# Substitutions in a minibinder against PrtN

The target was the pyocin activator protein PrtN from Comamonadaceae, and the binder was a 74-residue minibinder with two helices at the interface. All structures and binding effects described here were computed, and none was measured.

Target sequence: MSILTQMVLIEKHGLRVDLEGLAKILDTTPPNLRRRISEQTLQIPTYVDGGKRWADIRDVAEYLDARRAEARQMHAHGARGLEVV

Starting binder: DFFFDEEDRRRRRRRRERRELRRLAAELYPQFLREIRAALAAAHHHHGHSRSVARYIRFLVEKFLRFLRKVLSA

Backbone model:
Amino acid sequence: MSILTQMVLIEKHGLRVDLEGLAKILDTTPPNLRRRISEQTLQIPTYVDGGKRWADIRDVAEYLDARRAEARQMHAHGARGLEVV
Amino acid sequence: DFFFDEEDRRRRRRRRERRELRRLAAELYPQFLREIRAALAAAHHHHGHSRSVARYIRFLVEKFLRFLRKVLSA
């Protein structure tokens, strides 16, 4: 797991985000997030506290790292003729 | 007294959050050092790529310092 994502997100958002903050991070809208939560298709755990829905920032960082790893796997699978490491 | 209980709950939560951030900083510091060492080791295996490694290390240090500023200001 990359520490970079955790450090950046914690510096910007603290230890948790509400749905508005989560929507900004994921480049989507709060209604879309609510729909995905209702359909159980959002891959980030959320919880209710104080009448608001939150996500732990570390769970958000883990999700982003997983998406990055998936993208890198797909790129490496298709890449040929790269420099000798 | 209900209002005092509410303020006390908020204060305790802020203290817990500050402790959590400091614990996380202490945990991330050795990982940060390992990342720097790994980048330097990779540079020694790839002759002529030291400029890109230096840029990466500078970027990583910048982000760690910004994170530390957040922790210390909590």

The site centred on the target's N-terminal helix, where Ile3, Leu4, Met7, Val8 and Ile10 offered a hydrophobic surface beside acidic Glu11. It extended to the target's loop residue Leu15 and its basic Arg16 and Arg58. Below, residues belong to the binder unless assigned to the target. Each round modified the best design so far, the incumbent, and was compared with it.

Round 1. Arg66Tyr was predicted to be very harmful. On helix 2, Arg66 had lain against target Glu11 and formed a salt bridge with it, whereas the variant could not be placed reliably. A rigid, neutral ring probably suited this acidic neighbour less well than a flexible cation.

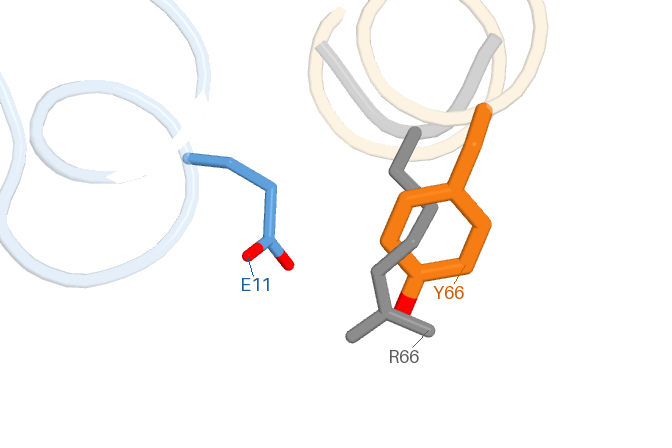
Arg66Tyr beside target Glu11, with the old side chain in gray, the new one in orange and the target in blue. Only one of the repeated predictions is pictured each time, with dashes for its possible hydrogen bonds; the description keeps to bonds found in a majority of the models.

Round 2. Lys70Met lowered predicted affinity. Lys70, one turn further along helix 2, had also touched target Glu11, and no dependable pose emerged without it. Methionine is similar in length but uncharged, suggesting that the charged tip mattered.

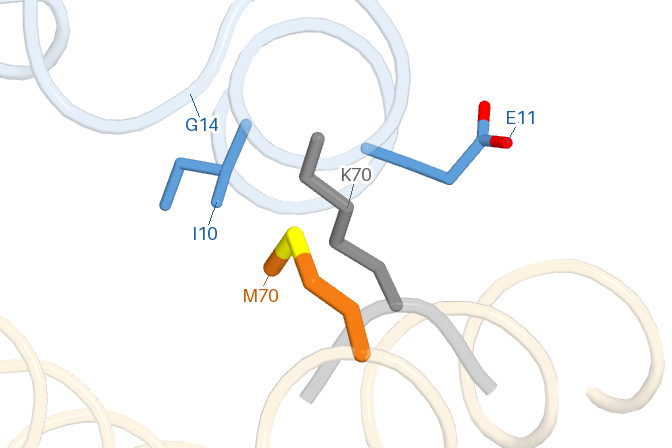
Lys70Met with target Ile10, Glu11 and Gly14.

Round 3. With Phe67Val, predicted affinity was far lower. The helix 2 ring had covered target Met7 and Ile10, and the variant's placement was uncertain. Valine is hydrophobic too, but was probably too short to reach them, and its branching is less favorable in a helix.

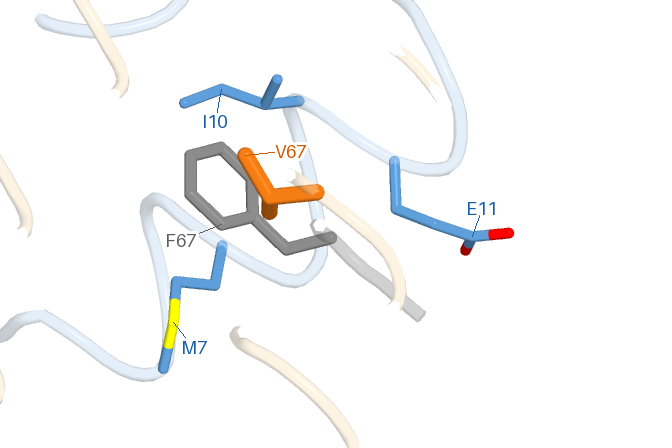
Phe67Val with target Met7, Ile10 and Glu11.

Round 4. Phe64Gln was predicted to do great harm. Phe64 on helix 2 had rested against target Met7, and the variant had no convincing pose. A polar amide was presumably a poor replacement for a ring beside methionine's nonpolar side chain.

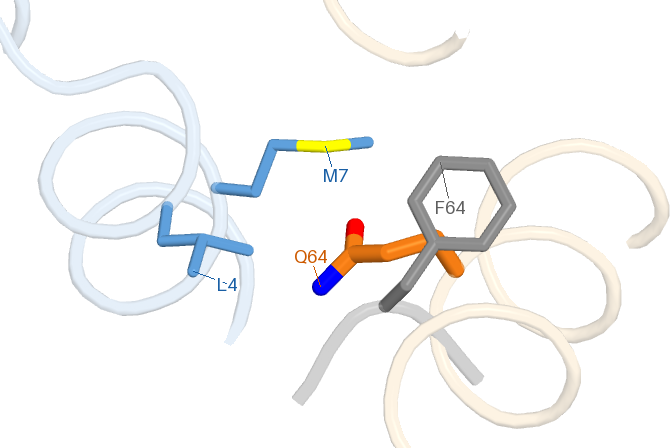
Phe64Gln with target Leu4 and Met7.

Round 5. Glu20Tyr/His46Phe/Lys63Phe sharply reduced predicted affinity. Glu20 on helix 1 had touched target Leu15 and paired with target Arg58, Lys63 on helix 2 had lain across target Leu4 and Val8, and loop residue His46 had no steady partner. Losing the salt bridge may have hurt, but with no reliable pose and several changes at once, the cause remained open.

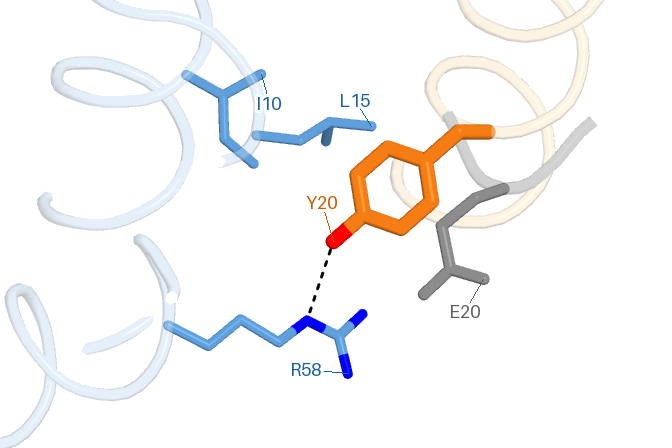
Glu20Tyr with target Ile10, Leu15 and Arg58.

Round 6. Predicted affinity fell steeply with Phe59Gln. Phe59 on helix 2 had packed against target Leu4, and the variant found no clear binding position. As at position 64, glutamine seemed unable to supply the hydrophobic surface of a ring.

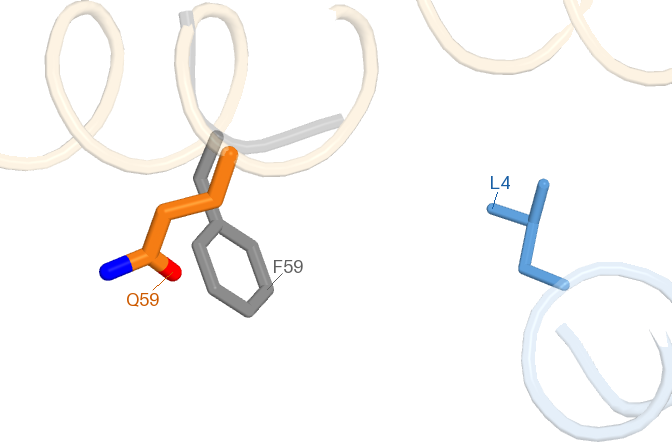
Phe59Gln beside target Leu4.

Round 7. Arg13Ser was predicted to be harmful. Arg13 on helix 1 had sat near target Arg16, so removing its charge might have relieved repulsion, yet the pose became uncertain. The contacts did not explain this, though serine's small size or weak helix preference may have contributed.

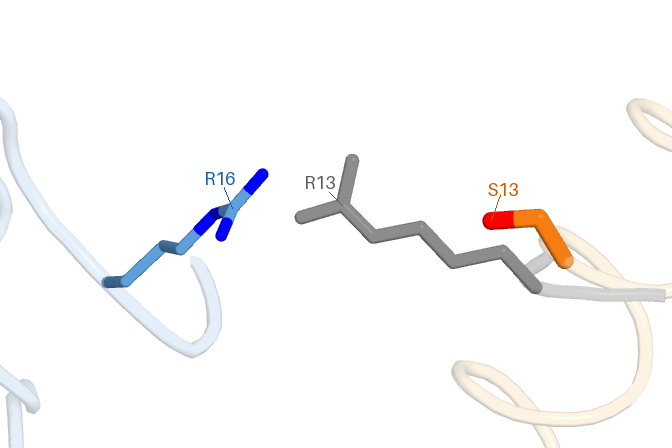
Arg13Ser beside target Arg16.

Round 8. Glu20Asp/Lys63Glu/Phe67Tyr gave much lower predicted affinity and no trustworthy pose. It shortened the acid that paired with target Arg58, put a negative charge by target Leu4 and Val8, and added a hydroxyl to the ring over target Met7 and Ile10. Any of these could have been costly.

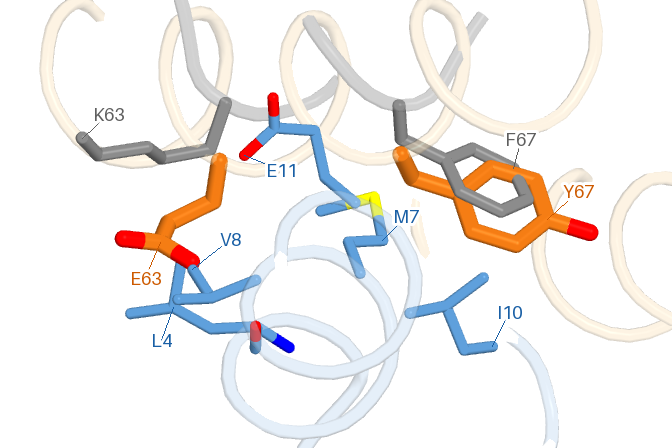
Phe67Tyr and Lys63Glu, with the variant laid onto the earlier design's pose, near target Leu4, Met7, Val8, Ile10 and Glu11.

Round 9. Arg66Lys was predicted to be harmless but brought no gain, so the starting design remained the incumbent. Lysine still leaned on target Glu11, although the salt bridge was gone. Set beside round 1, this suggested that a flexible, positive side chain mattered more than that particular bridge.

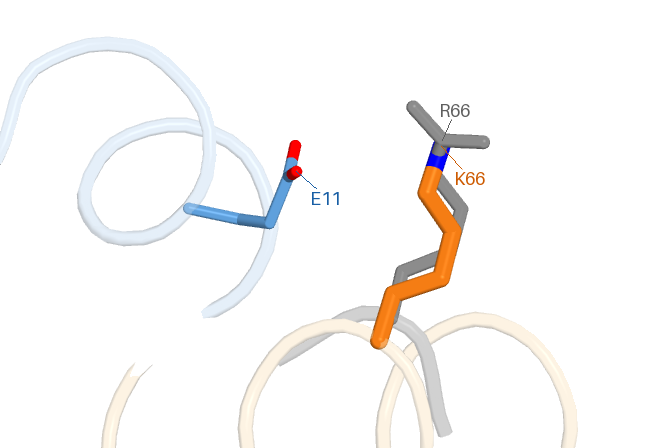
Arg66Lys beside target Glu11.

Round 10. Predicted affinity was lower with His46Trp. Neither histidine nor tryptophan made a lasting target contact from this loop position, so the contacts offered no explanation.

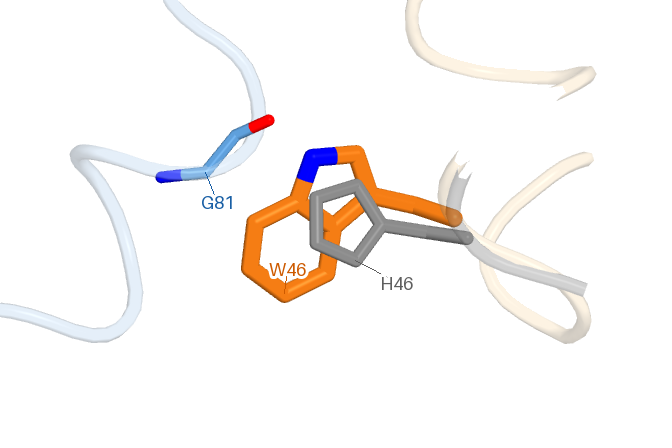
His46Trp, with the old binder laid onto the new pose and target Gly81 drawn.

Round 11. Glu35Asn/Leu60Trp/Phe67Tyr was predicted to be severely harmful. Glu35 on helix 1 had only grazed target Ile3, and Leu60 on helix 2 had brushed target Leu4 and Met7, while Phe67 sat against target Met7 and Ile10. The variant's pose was unresolved. Crowding by tryptophan and burial of the tyrosine hydroxyl were plausible causes, but neither was isolated.

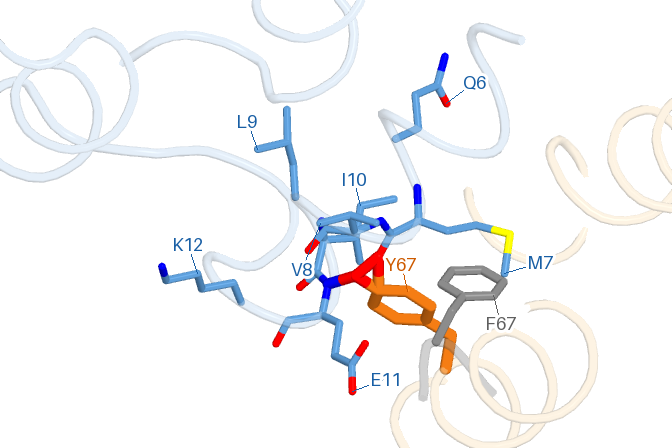
Phe67Tyr with the target stretch from Gln6 to Lys12.

Round 12. Lys70Arg was predicted to be helpful, and this variant became the incumbent. Arginine kept the contact with target Glu11 and added hydrogen bonds to the backbone of target Ile10 and Glu11. Its guanidinium group can donate in several directions, which probably suited carbonyls near the end of the target helix, while preserving the charge that methionine had lacked.

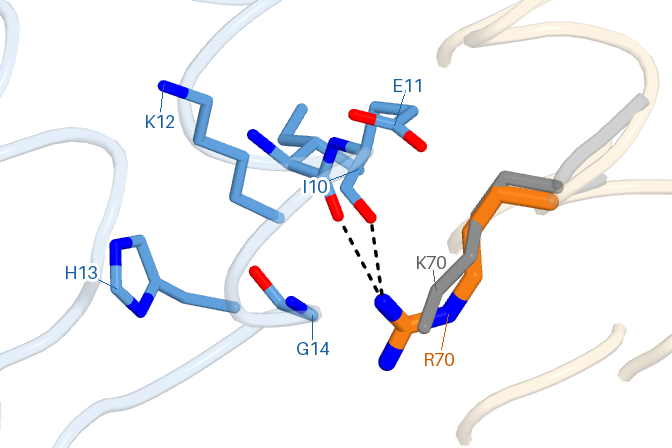
Lys70Arg with target Ile10, Glu11, Lys12, His13 and Gly14.

Round 13. Glu6Pro/Glu17Arg/Ala38Gly left predicted affinity far below the new incumbent's. Of these helix 1 residues, only Glu17 had a steady contact, with target Leu15, and the variant could not be positioned with confidence. Proline and glycine tend to destabilize helices, and arginine reversed a charge near a basic part of the target, so either folding or recognition might have suffered.

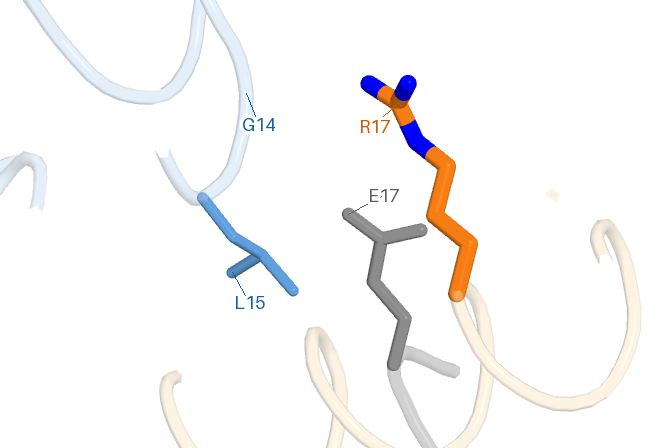
Glu17Arg with target Gly14 and Leu15.

Round 14. Leu28Tyr raised predicted affinity and was carried forward with Lys70Arg. From helix 1, leucine had packed against target Ile3. Tyrosine kept that contact, reached target Gln6 and Met7, and hydrogen-bonded to that glutamine. Elsewhere, Glu35 and Leu60 gained contact with target Met1. The longer ring with its polar tip seemed well matched to a hydrophobic patch with a polar edge.

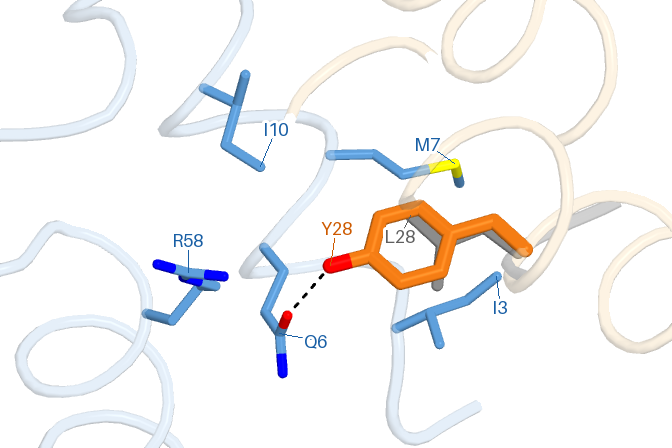
Leu28Tyr with target Ile3, Gln6, Met7, Ile10 and Arg58.

Round 15. A large predicted loss followed Glu17Tyr/Arg66Asn/Phe67Tyr. In the incumbent, Glu17 met target Leu15, Arg66 met target Glu11, and Phe67 met target Met7 and Ile10, but the variant had no credible pose. Phe67Tyr had again appeared in a poorly scoring combination, which cast suspicion on the hydroxyl without separating it from the other substitutions.

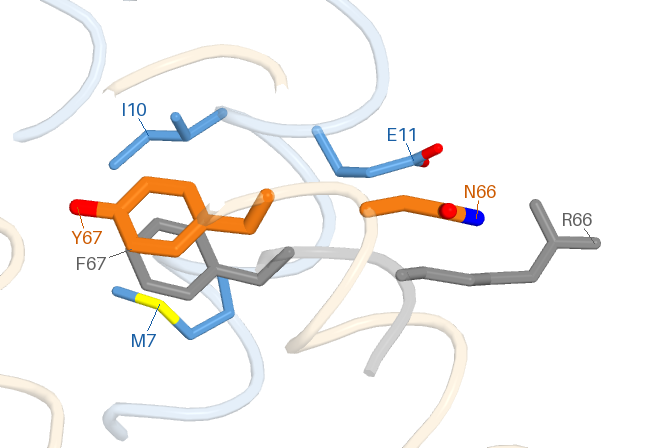
Phe67Tyr and Arg66Asn with target Met7, Ile10 and Glu11.

Round 16. Arg13Tyr/Glu35Leu/Lys63Ala gave higher predicted affinity, and all three substitutions joined the incumbent. Tyr13 packed against target Arg16, replacing a like-charge encounter, and Leu35 met target Ile3 where glutamate had touched target Met1. Ala63 only skimmed target Leu4, Met7 and Val8, giving up lysine's closer packing. Elsewhere, Arg9 reached target Gly50, Glu17 hydrogen-bonded to the backbone of target Leu15, and Leu60 lost target Met1. Less repulsion and a better hydrophobic match may have helped, but no single substitution could be credited.

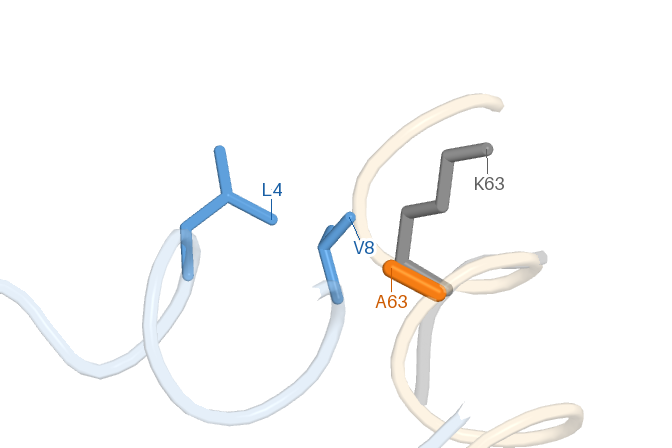
Lys63Ala with target Leu4 and Val8.

Round 17. Glu20Ala was predicted to be harmful and was not kept. Glu20 had packed against target Leu15 and Arg58 and formed a salt bridge with the latter, whereas alanine scarcely reached the leucine. Arg23 was no longer close to the like charge of target Arg58, but any relief apparently failed to offset the lost pairing and packing.

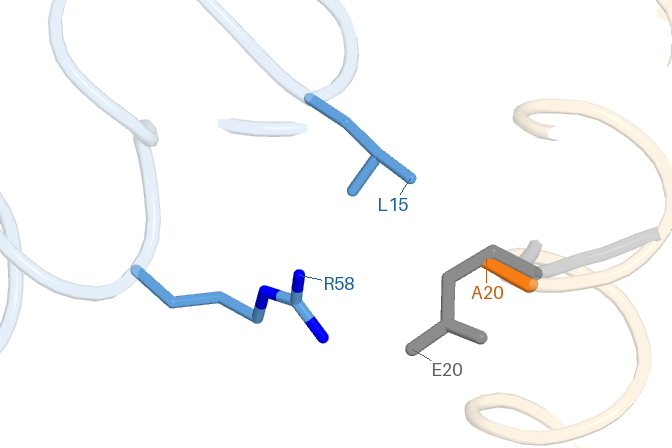
Glu20Ala with target Leu15 and Arg58.

The best design overall came from round 16 and carried Arg13Tyr/Leu28Tyr/Glu35Leu/Lys63Ala/Lys70Arg. Its predicted affinity was far higher than the starting binder's, and its interface was modelled with confidence.

Final binder: DFFFDEEDRRRRYRRRERRELRRLAAEYYPQFLRLIRAALAAAHHHHGHSRSVARYIRFLVEAFLRFLRRVLSA

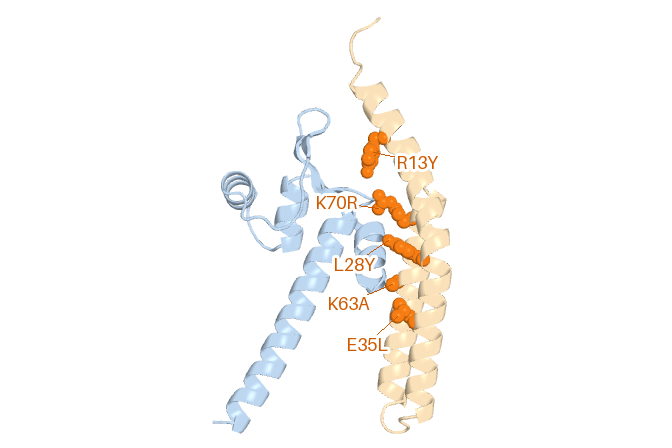
The final complex, with the target in pale blue, the binder in pale orange and the side chains that differ from the start as orange spheres.

For this target, the predictions favored aromatic cover of the hydrophobic helix: Phe59 on target Leu4, Phe64 on target Met7, and Phe67 on target Met7 and Ile10. Tyr28 extended that cover over target Ile3 while hydrogen-bonding to target Gln6. Near target Glu11, they favored long, positive side chains, with arginine or lysine at position 66 and preferably arginine at 70. Glu17, Glu20 and Leu21 gathered around target Leu15, and glutamate, able to pair with target Arg58, was preferred to alanine at 20. Tyr13 by target Arg16, Leu35 by target Ile3 and a small Ala63 were favored as a set.

The predictions argued against replacing the interface phenylalanines with smaller or polar residues, removing the charges at 20, 66 or 70, and placing serine at 13 or tryptophan at 46. Tyrosine at 67 and helix-weakening proline or glycine also looked unfavorable, although that evidence came only from combined substitutions.